The target is a VbhA antitoxin domain-containing protein, or possibly just one domain of it. Its site is a mostly helical surface with hydrophobic patches bordered by charged and polar side chains.

Target sequence: METKKGMAAILEWRVRFLGEGALQEADYHRALMVAQQLEQSGRISPMEWVAMVRQANAALLGKR

Starting minibinder, 87 residues: MSPEEIAAALEIAAIIFRAVGELVSAGKSVEEVRKAVESGYRVLEKFLKKAEKDGVKDLAEFLRNSQDVLIEQLLVSKKLAKKRANQ

Folding the sequences together gives this model.
Amino acid sequence: METKKGMAAILEWRVRFLGEGALQEADYHRALMVAQQLEQSGRISPMEWVAMVRQANAALLGKR
Amino acid sequence: MSPEEIAAALEIAAIIFRAVGELVSAGKSVEEVRKAVESGYRVLEKFLKKAEKDGVKDLAEFLRNSQDVLIEQLLVSKKLAKKRANQ
């Protein structure tokens, strides 16, 4: 898998789910599902996956 | 730690994290999420101690961050339960 696809996927995920700062429950679940799929397919590393989930958690909880 | 042990720790962390995340997403009770978080945290702690002892810094950082995510998942579960109670 191409490494530039992994970086693009991370940036796309951030824009899609974190672009407005706050995250609703349904979008939070979807954000985690997408991040998990990226890690399982090898497009992102486990470290990148954990970082993305932490960002989603912060967005859901409303304060960063 | 051998490469095999490191790979196992990463896989186990991913399994635990996914399992807890699914409980939260499914709207399971705070108690169910807490039990899973506590169990997962203890498992990760054993790998974290080993990684720290062996000087595997990248793995130790990952495991510590994974433990933090588990705690955050419990906080998310509590917030969602509180929101449902206000409906």

Every structure here was modelled, and every binding call is a prediction from that model rather than a measurement. Each candidate was built on the best design so far, called the reference, and compared with it.

The first candidate was E72D, in binder helix 3. The starting design could not be placed reliably on the target, so E72 had no assignable partners. For E72D, the model expected binding to fall. The variant had no reliable placement either, leaving the cost of the shorter acid unexplained, and E72 stayed.

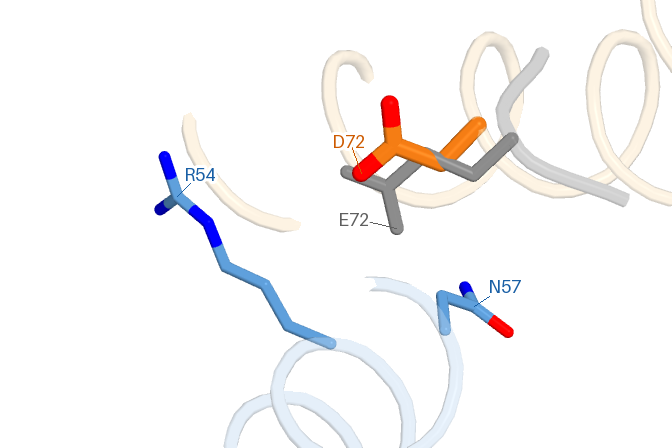
E72D beside target R54 and N57, with the old side chain in gray, the new one in orange and target residues in blue. Here and below, any dashes link polar atoms that lie close in one sampled model; the text counts only contacts that most of the models share.

F62W enlarged an aromatic residue in helix 3 whose partners were likewise unknown. Benchmarked against the reference, it ranked about equally for predicted binding. There was still no dependable complex to interpret, and F62 remained.

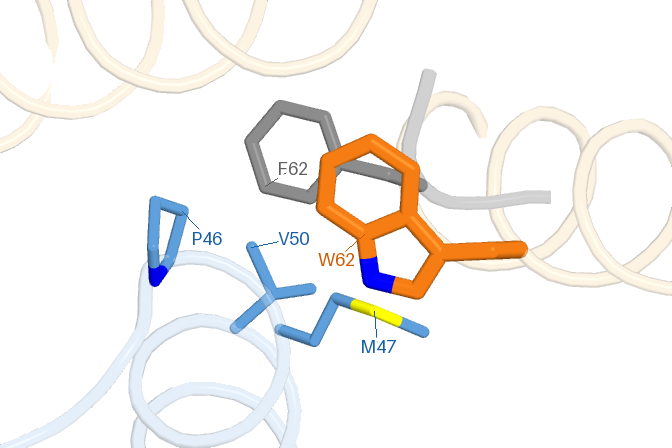
F62W with target P46, M47 and V50.

A14K put a long, positive side chain on helix 1, replacing an alanine with no defined contacts. Once it was introduced, the predicted interaction strengthened. The binder now took a definite position, with K14 lying against target W49 and forming a salt bridge with target E39. Lysine likely suited this spot because its hydrocarbon stem could cover the ring while its tip reached the acid. A14K became the reference.

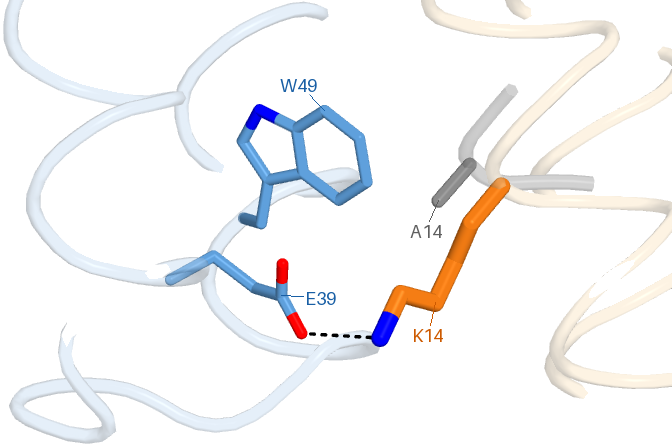
A14K with target E39 and W49.

In helix 3, N65D replaced an amide that hydrogen-bonded to target R54. It tended to leave predicted binding alone. D65 only grazed target M47, V50 and R54. Binder V69 picked up target V53, while binder E72 and L75 lost their packing against target N57 and L61. A nearby arginine was apparently not enough to make an acid useful, and N65 was retained.

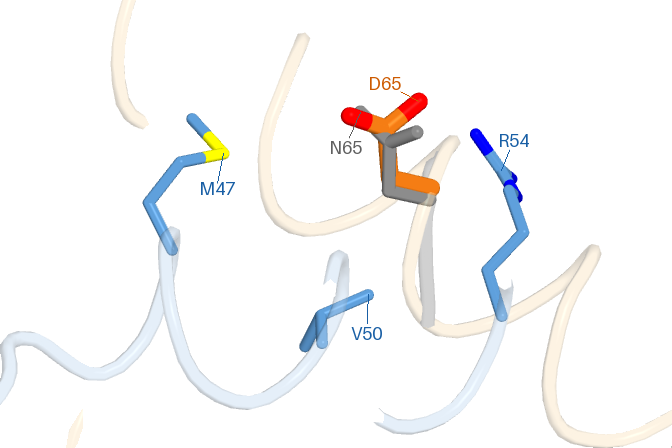
N65D with target M47, V50 and R54.

S25Q+V76W changed both contact helices. S25 had hydrogen-bonded to target H29, and V76 had nestled among target Y28, N57, L60 and L61. The pair was evaluated for binding, and the computed call was strongly unfavorable. The binder lost its reliable placement, and neither substitution was kept. Tryptophan may have been too large for the valine's niche, though its effect was not separated from that of S25Q.

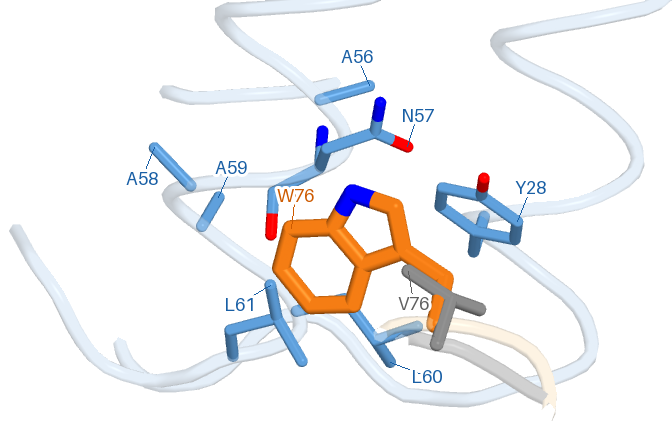
V76W laid onto the earlier design's pose, near target Y28, N57, L60 and L61.

R18L+E72W removed two charges. R18, in helix 1, had touched target Q36, Q40 and W49 and paired with E39; E72 had a salt bridge to target R54 and a hydrogen bond to N57. The model suggested that this pair probably impaired binding. The binder shifted, with L18 against target L32, M33 and Q36 and making a backbone hydrogen bond to H29, while W72 merely brushed target N57 and L61. The lost charge pairs may have held the helices in register. Both substitutions were dropped.

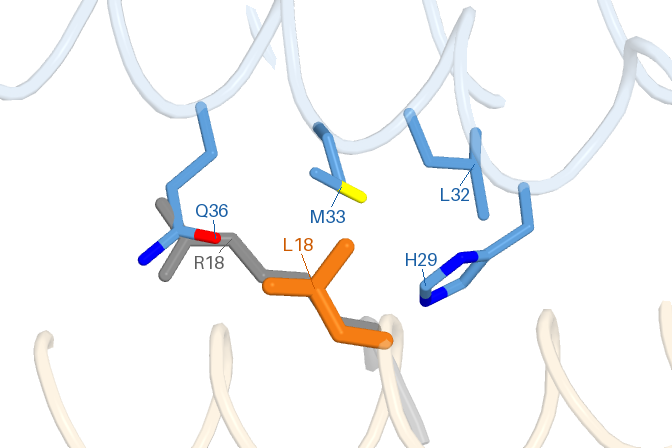
R18L with the old binder laid onto the new pose, near target H29, L32, M33 and Q36.

E61R reversed a charge in helix 3, where E61 rested against target M47. The model expected binding to hold. R61 touched the same methionine, and binder K14 added target P46. The M47 contact probably depended little on charge, and the reference kept E61.

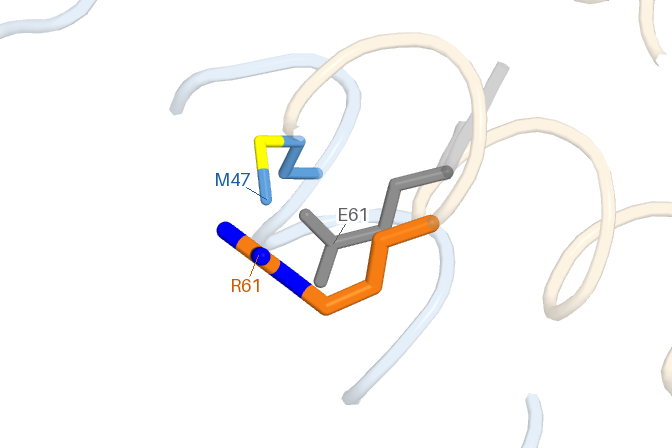
E61R with target M47.

K14S shortened the lysine that reached target E39 and W49. Against the reference, it ranked lower for predicted binding. Serine still touched W49, but the salt bridge disappeared, as did binder L80's contact with target L60. Together with the alanine result, this suggested that reaching E39 mattered, and K14 stayed.

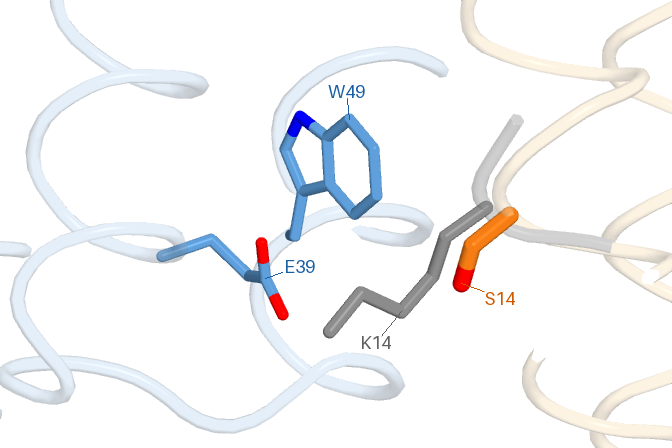
K14S with target E39 and W49.

V24I added a carbon to a helix 1 residue that only skimmed target H29. With it in place, the predicted interaction persisted essentially unaltered. I24 found no consistent partner, as might be expected at the fringe of the site. Binder N65 and V69 gained target V50 and V53, and binder L80 lost target L60. The substitution was not carried forward.

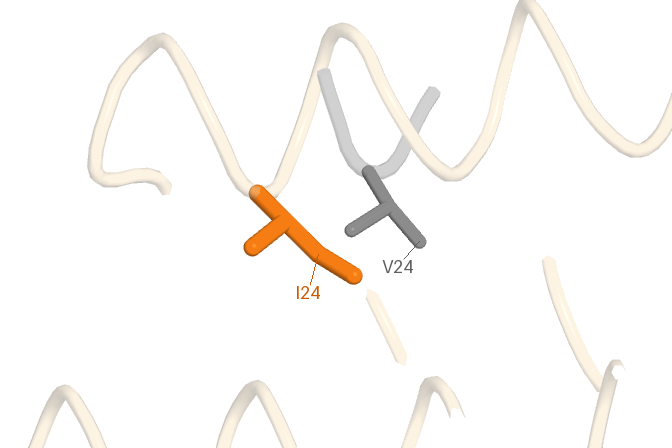
V24I, with no target residue close enough to be drawn.

Consider K79L+L80N, near the end of helix 3. K79 had lain against target L61 and hydrogen-bonded to the L60 backbone, while L80 had touched target E25 and L60. This pair tended to worsen predicted binding. L79 kept the L61 contact without the hydrogen bond, and N80 hydrogen-bonded to E25 but lost L60. Either loss could have been responsible, and the reference stood.

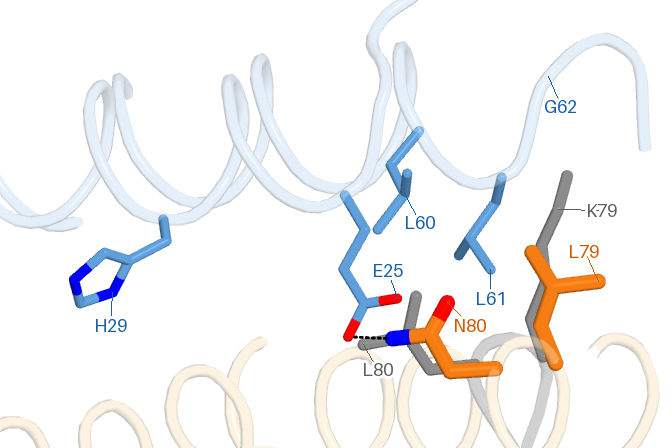
K79L+L80N with target E25, H29, L60, L61 and G62.

F62D put an acid in place of the binder ring that, in this reference, covered target P46, M47 and V50. Its computed effect on binding was strongly unfavorable, and it was discarded. No trustworthy complex emerged, plausibly because a carboxylate is costly to bury against a nonpolar patch.

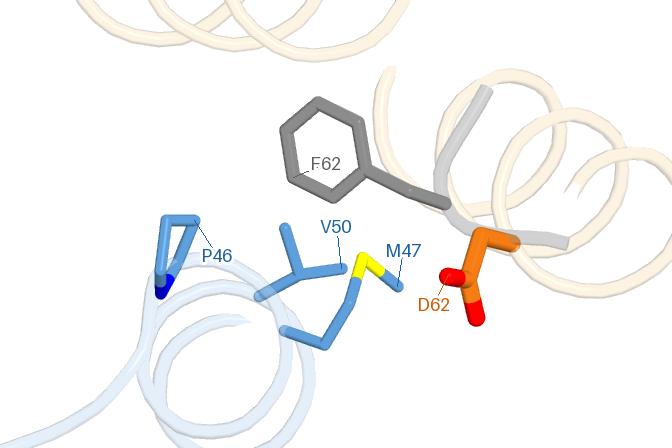
F62D with target P46, M47 and V50.

F62G removed the side chain from that same patch altogether. By the model's account it probably impaired binding, though less severely than aspartate had. Placement again became uncertain. Lost hydrophobic cover and glycine's poor helix propensity could both have contributed, and F62 was kept.

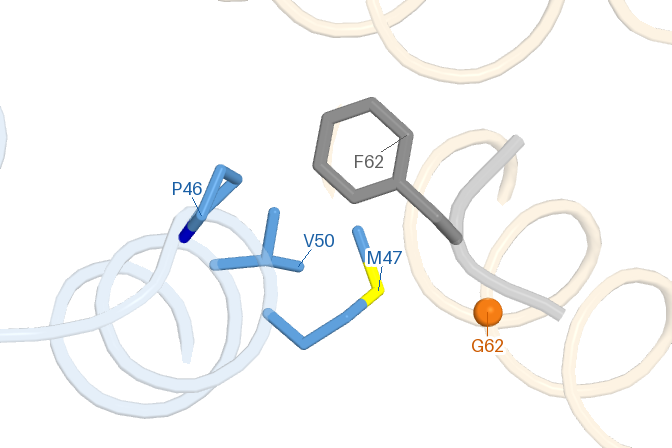
F62G with target P46, M47 and V50.

F17V trimmed a helix 1 ring that contacted target W49, V50 and V53. Here the model expected binding to rise sharply. V17 touched only W49, but binder K14 gained target P46, and binder N65 gained target M47 and V50. The bulky ring may have been holding its neighbors away from the surface. F17V joined A14K in the reference.

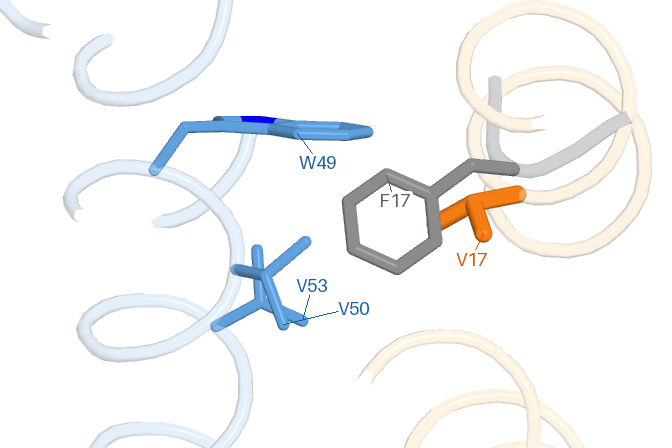
F17V with target W49, V50 and V53.

F62W was then tried on this background, where F62 still covered target P46, M47 and V50. Benchmarked against the reference, it ranked far lower for predicted binding and was rejected. W62 retained those partners, but binder E61 lost target M47, and binder N65 lost target M47 and V50. The larger ring probably propped the interface open. Its earlier neutrality had come in a design with no well-defined interface to disturb.

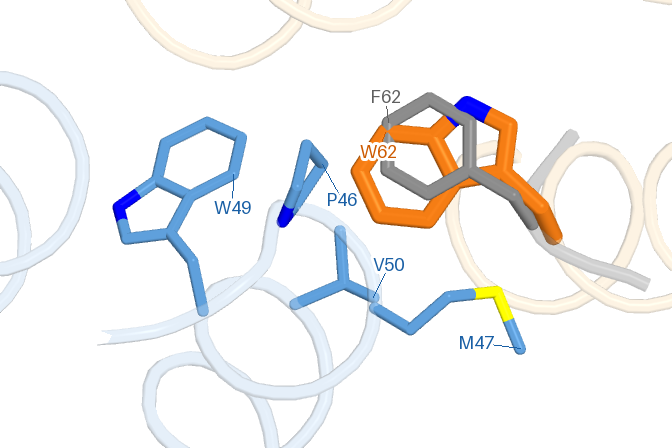
F62W with target P46, M47, W49 and V50.

S25K replaced the helix 1 serine that touched and hydrogen-bonded to target H29. Once it was introduced, the modelled interaction strengthened. K25 lay against H29 without the hydrogen bond, so the contacts did not clearly explain the gain. A longer stem or better helix propensity may have helped. S25K was carried forward.

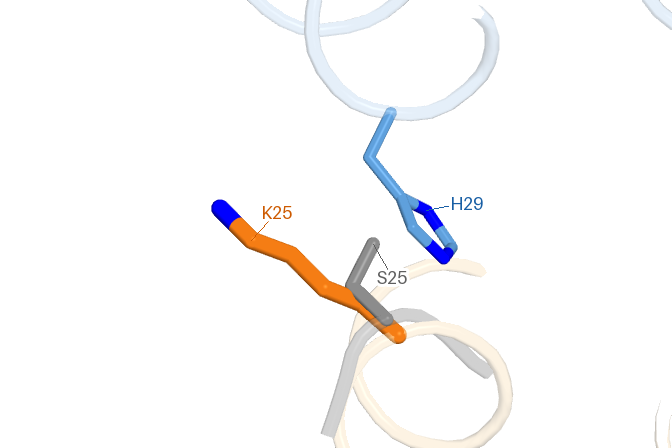
S25K with target H29.

V76I slightly enlarged the helix 3 residue facing target Y28, L60 and L61. It tended to leave predicted binding where it was. I76 kept those partners and added target N57; binder F62 gained target W49, while binder K14 lost target P46 and binder R18 lost target W49. The niche seemed to tolerate an extra carbon without rewarding it, and V76 remained.

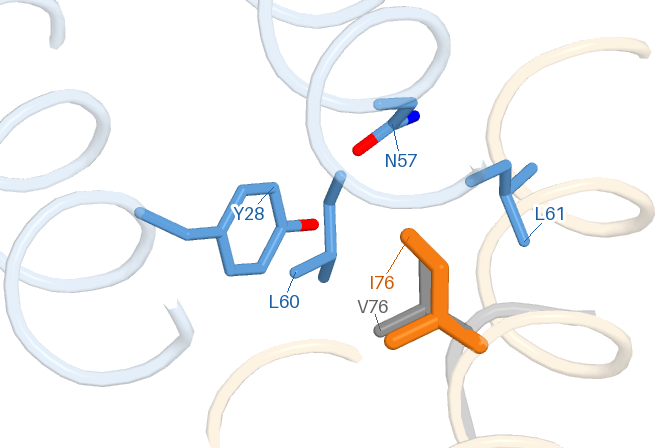
V76I with target Y28, N57, L60 and L61.

M1S+L75E altered the binder's N-terminal loop, where M1 had no lasting partner, and helix 3, where L75 touched target L61. The computed binding call was favorable. S1 remained uninvolved, while E75 kept the L61 contact and formed a salt bridge with target K63. That bridge was the likeliest explanation, although neither substitution was tested alone. Binder F62, K14 and R18 also changed contacts just as they had with V76I. Both substitutions entered the reference.

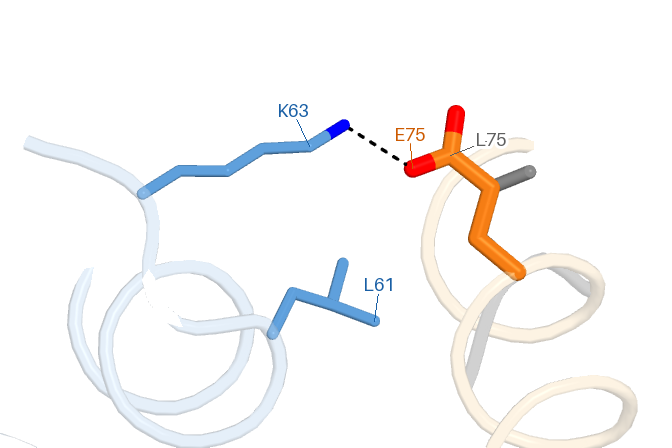
L75E with target L61 and K63.

R18I put a branched hydrophobe in place of an arginine that by now touched only target Q36. It probably impaired binding, according to the model. I18 contacted target L32, M33 and Q36, much as leucine had, and binder E11 came close to the like-charged target E39. Binder N65 and E72 lost packing against target R54, and binder V76 lost target Y28. A hydrophobe here may have drawn helix 1 toward another patch at the expense of helix 3. R18 stayed.

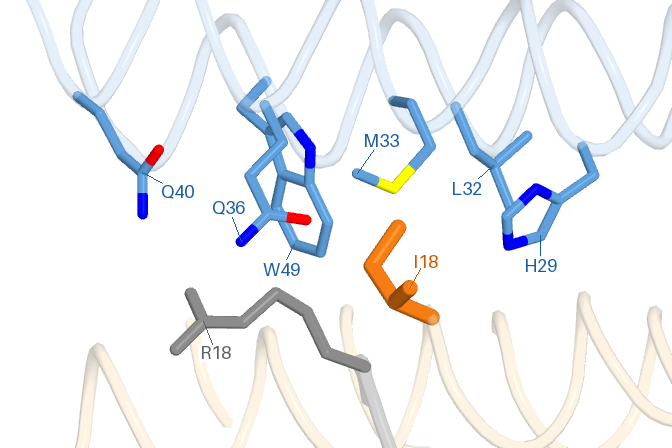
R18I with target H29, L32, M33, Q36, Q40 and W49.

F62L+E72W replaced the ring over target P46, M47, W49 and V50 and the acid bonded to target R54 and N57. The model expected binding to fall steeply. L62 reached only P46 and M47, and W72 spread over target N57, A58, L61 and K63 with no salt bridge. Binder N65 also lost its hold on target V50 and R54. Both substitutions plausibly loosened helix 3's grip, but their shares could not be separated, and neither was kept.

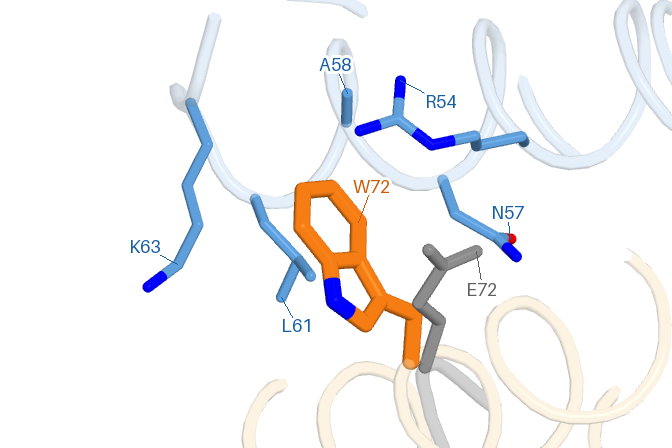
E72W with target R54, N57, A58, L61 and K63.

The best design overall was M1S+A14K+F17V+S25K+L75E, which ranked far above the start for predicted binding and had a confidently modelled interface.

Final sequence: SSPEEIAAALEIAKIIVRAVGELVKAGKSVEEVRKAVESGYRVLEKFLKKAEKDGVKDLAEFLRNSQDVLIEQLEVSKKLAKKRANQ

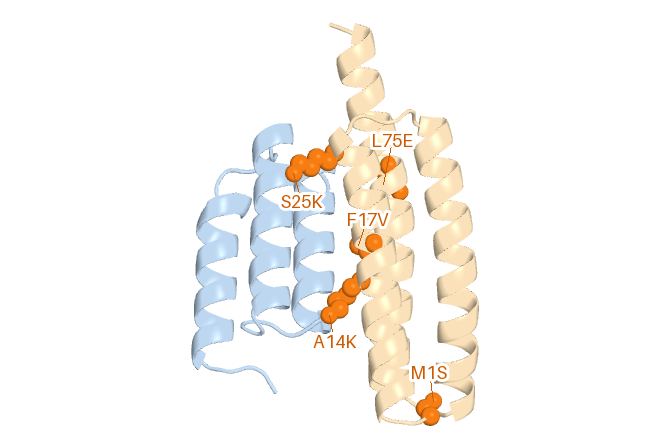
The final complex, with the target in pale blue, the binder in pale orange and side chains that differ from the start as orange spheres.

The predictions favored two binder helices with closely fitted hydrophobic residues and complementary charges around them. On helix 1, that meant lysine at 14 to span target W49 and E39, a compact valine at 17 against target W49, arginine at 18 beside target Q36, and lysine at 25 against target H29.

On helix 3, they favored phenylalanine at 62 over target P46, M47, W49 and V50. Binder N65, D68 and E72 supplied polar and acidic partners for target R54, with binder V69 alongside on target V53. Farther along, the preferred arrangement had valine or isoleucine at 76 against target Y28, L60 and L61. It also had glutamate at 75 near target K63, lysine at 79 bonding to the target L60 backbone and leucine at 80, though these were only varied in pairs.

The things to avoid, by these predictions, were a bulky ring at 17, a short side chain at 14, an aliphatic hydrophobe at 18, shortening the glutamate at 72, and replacing phenylalanine at 62 with something larger, much smaller or acidic. Touching more of the target was no guarantee of better predicted binding, especially when neighboring residues lost their own contacts.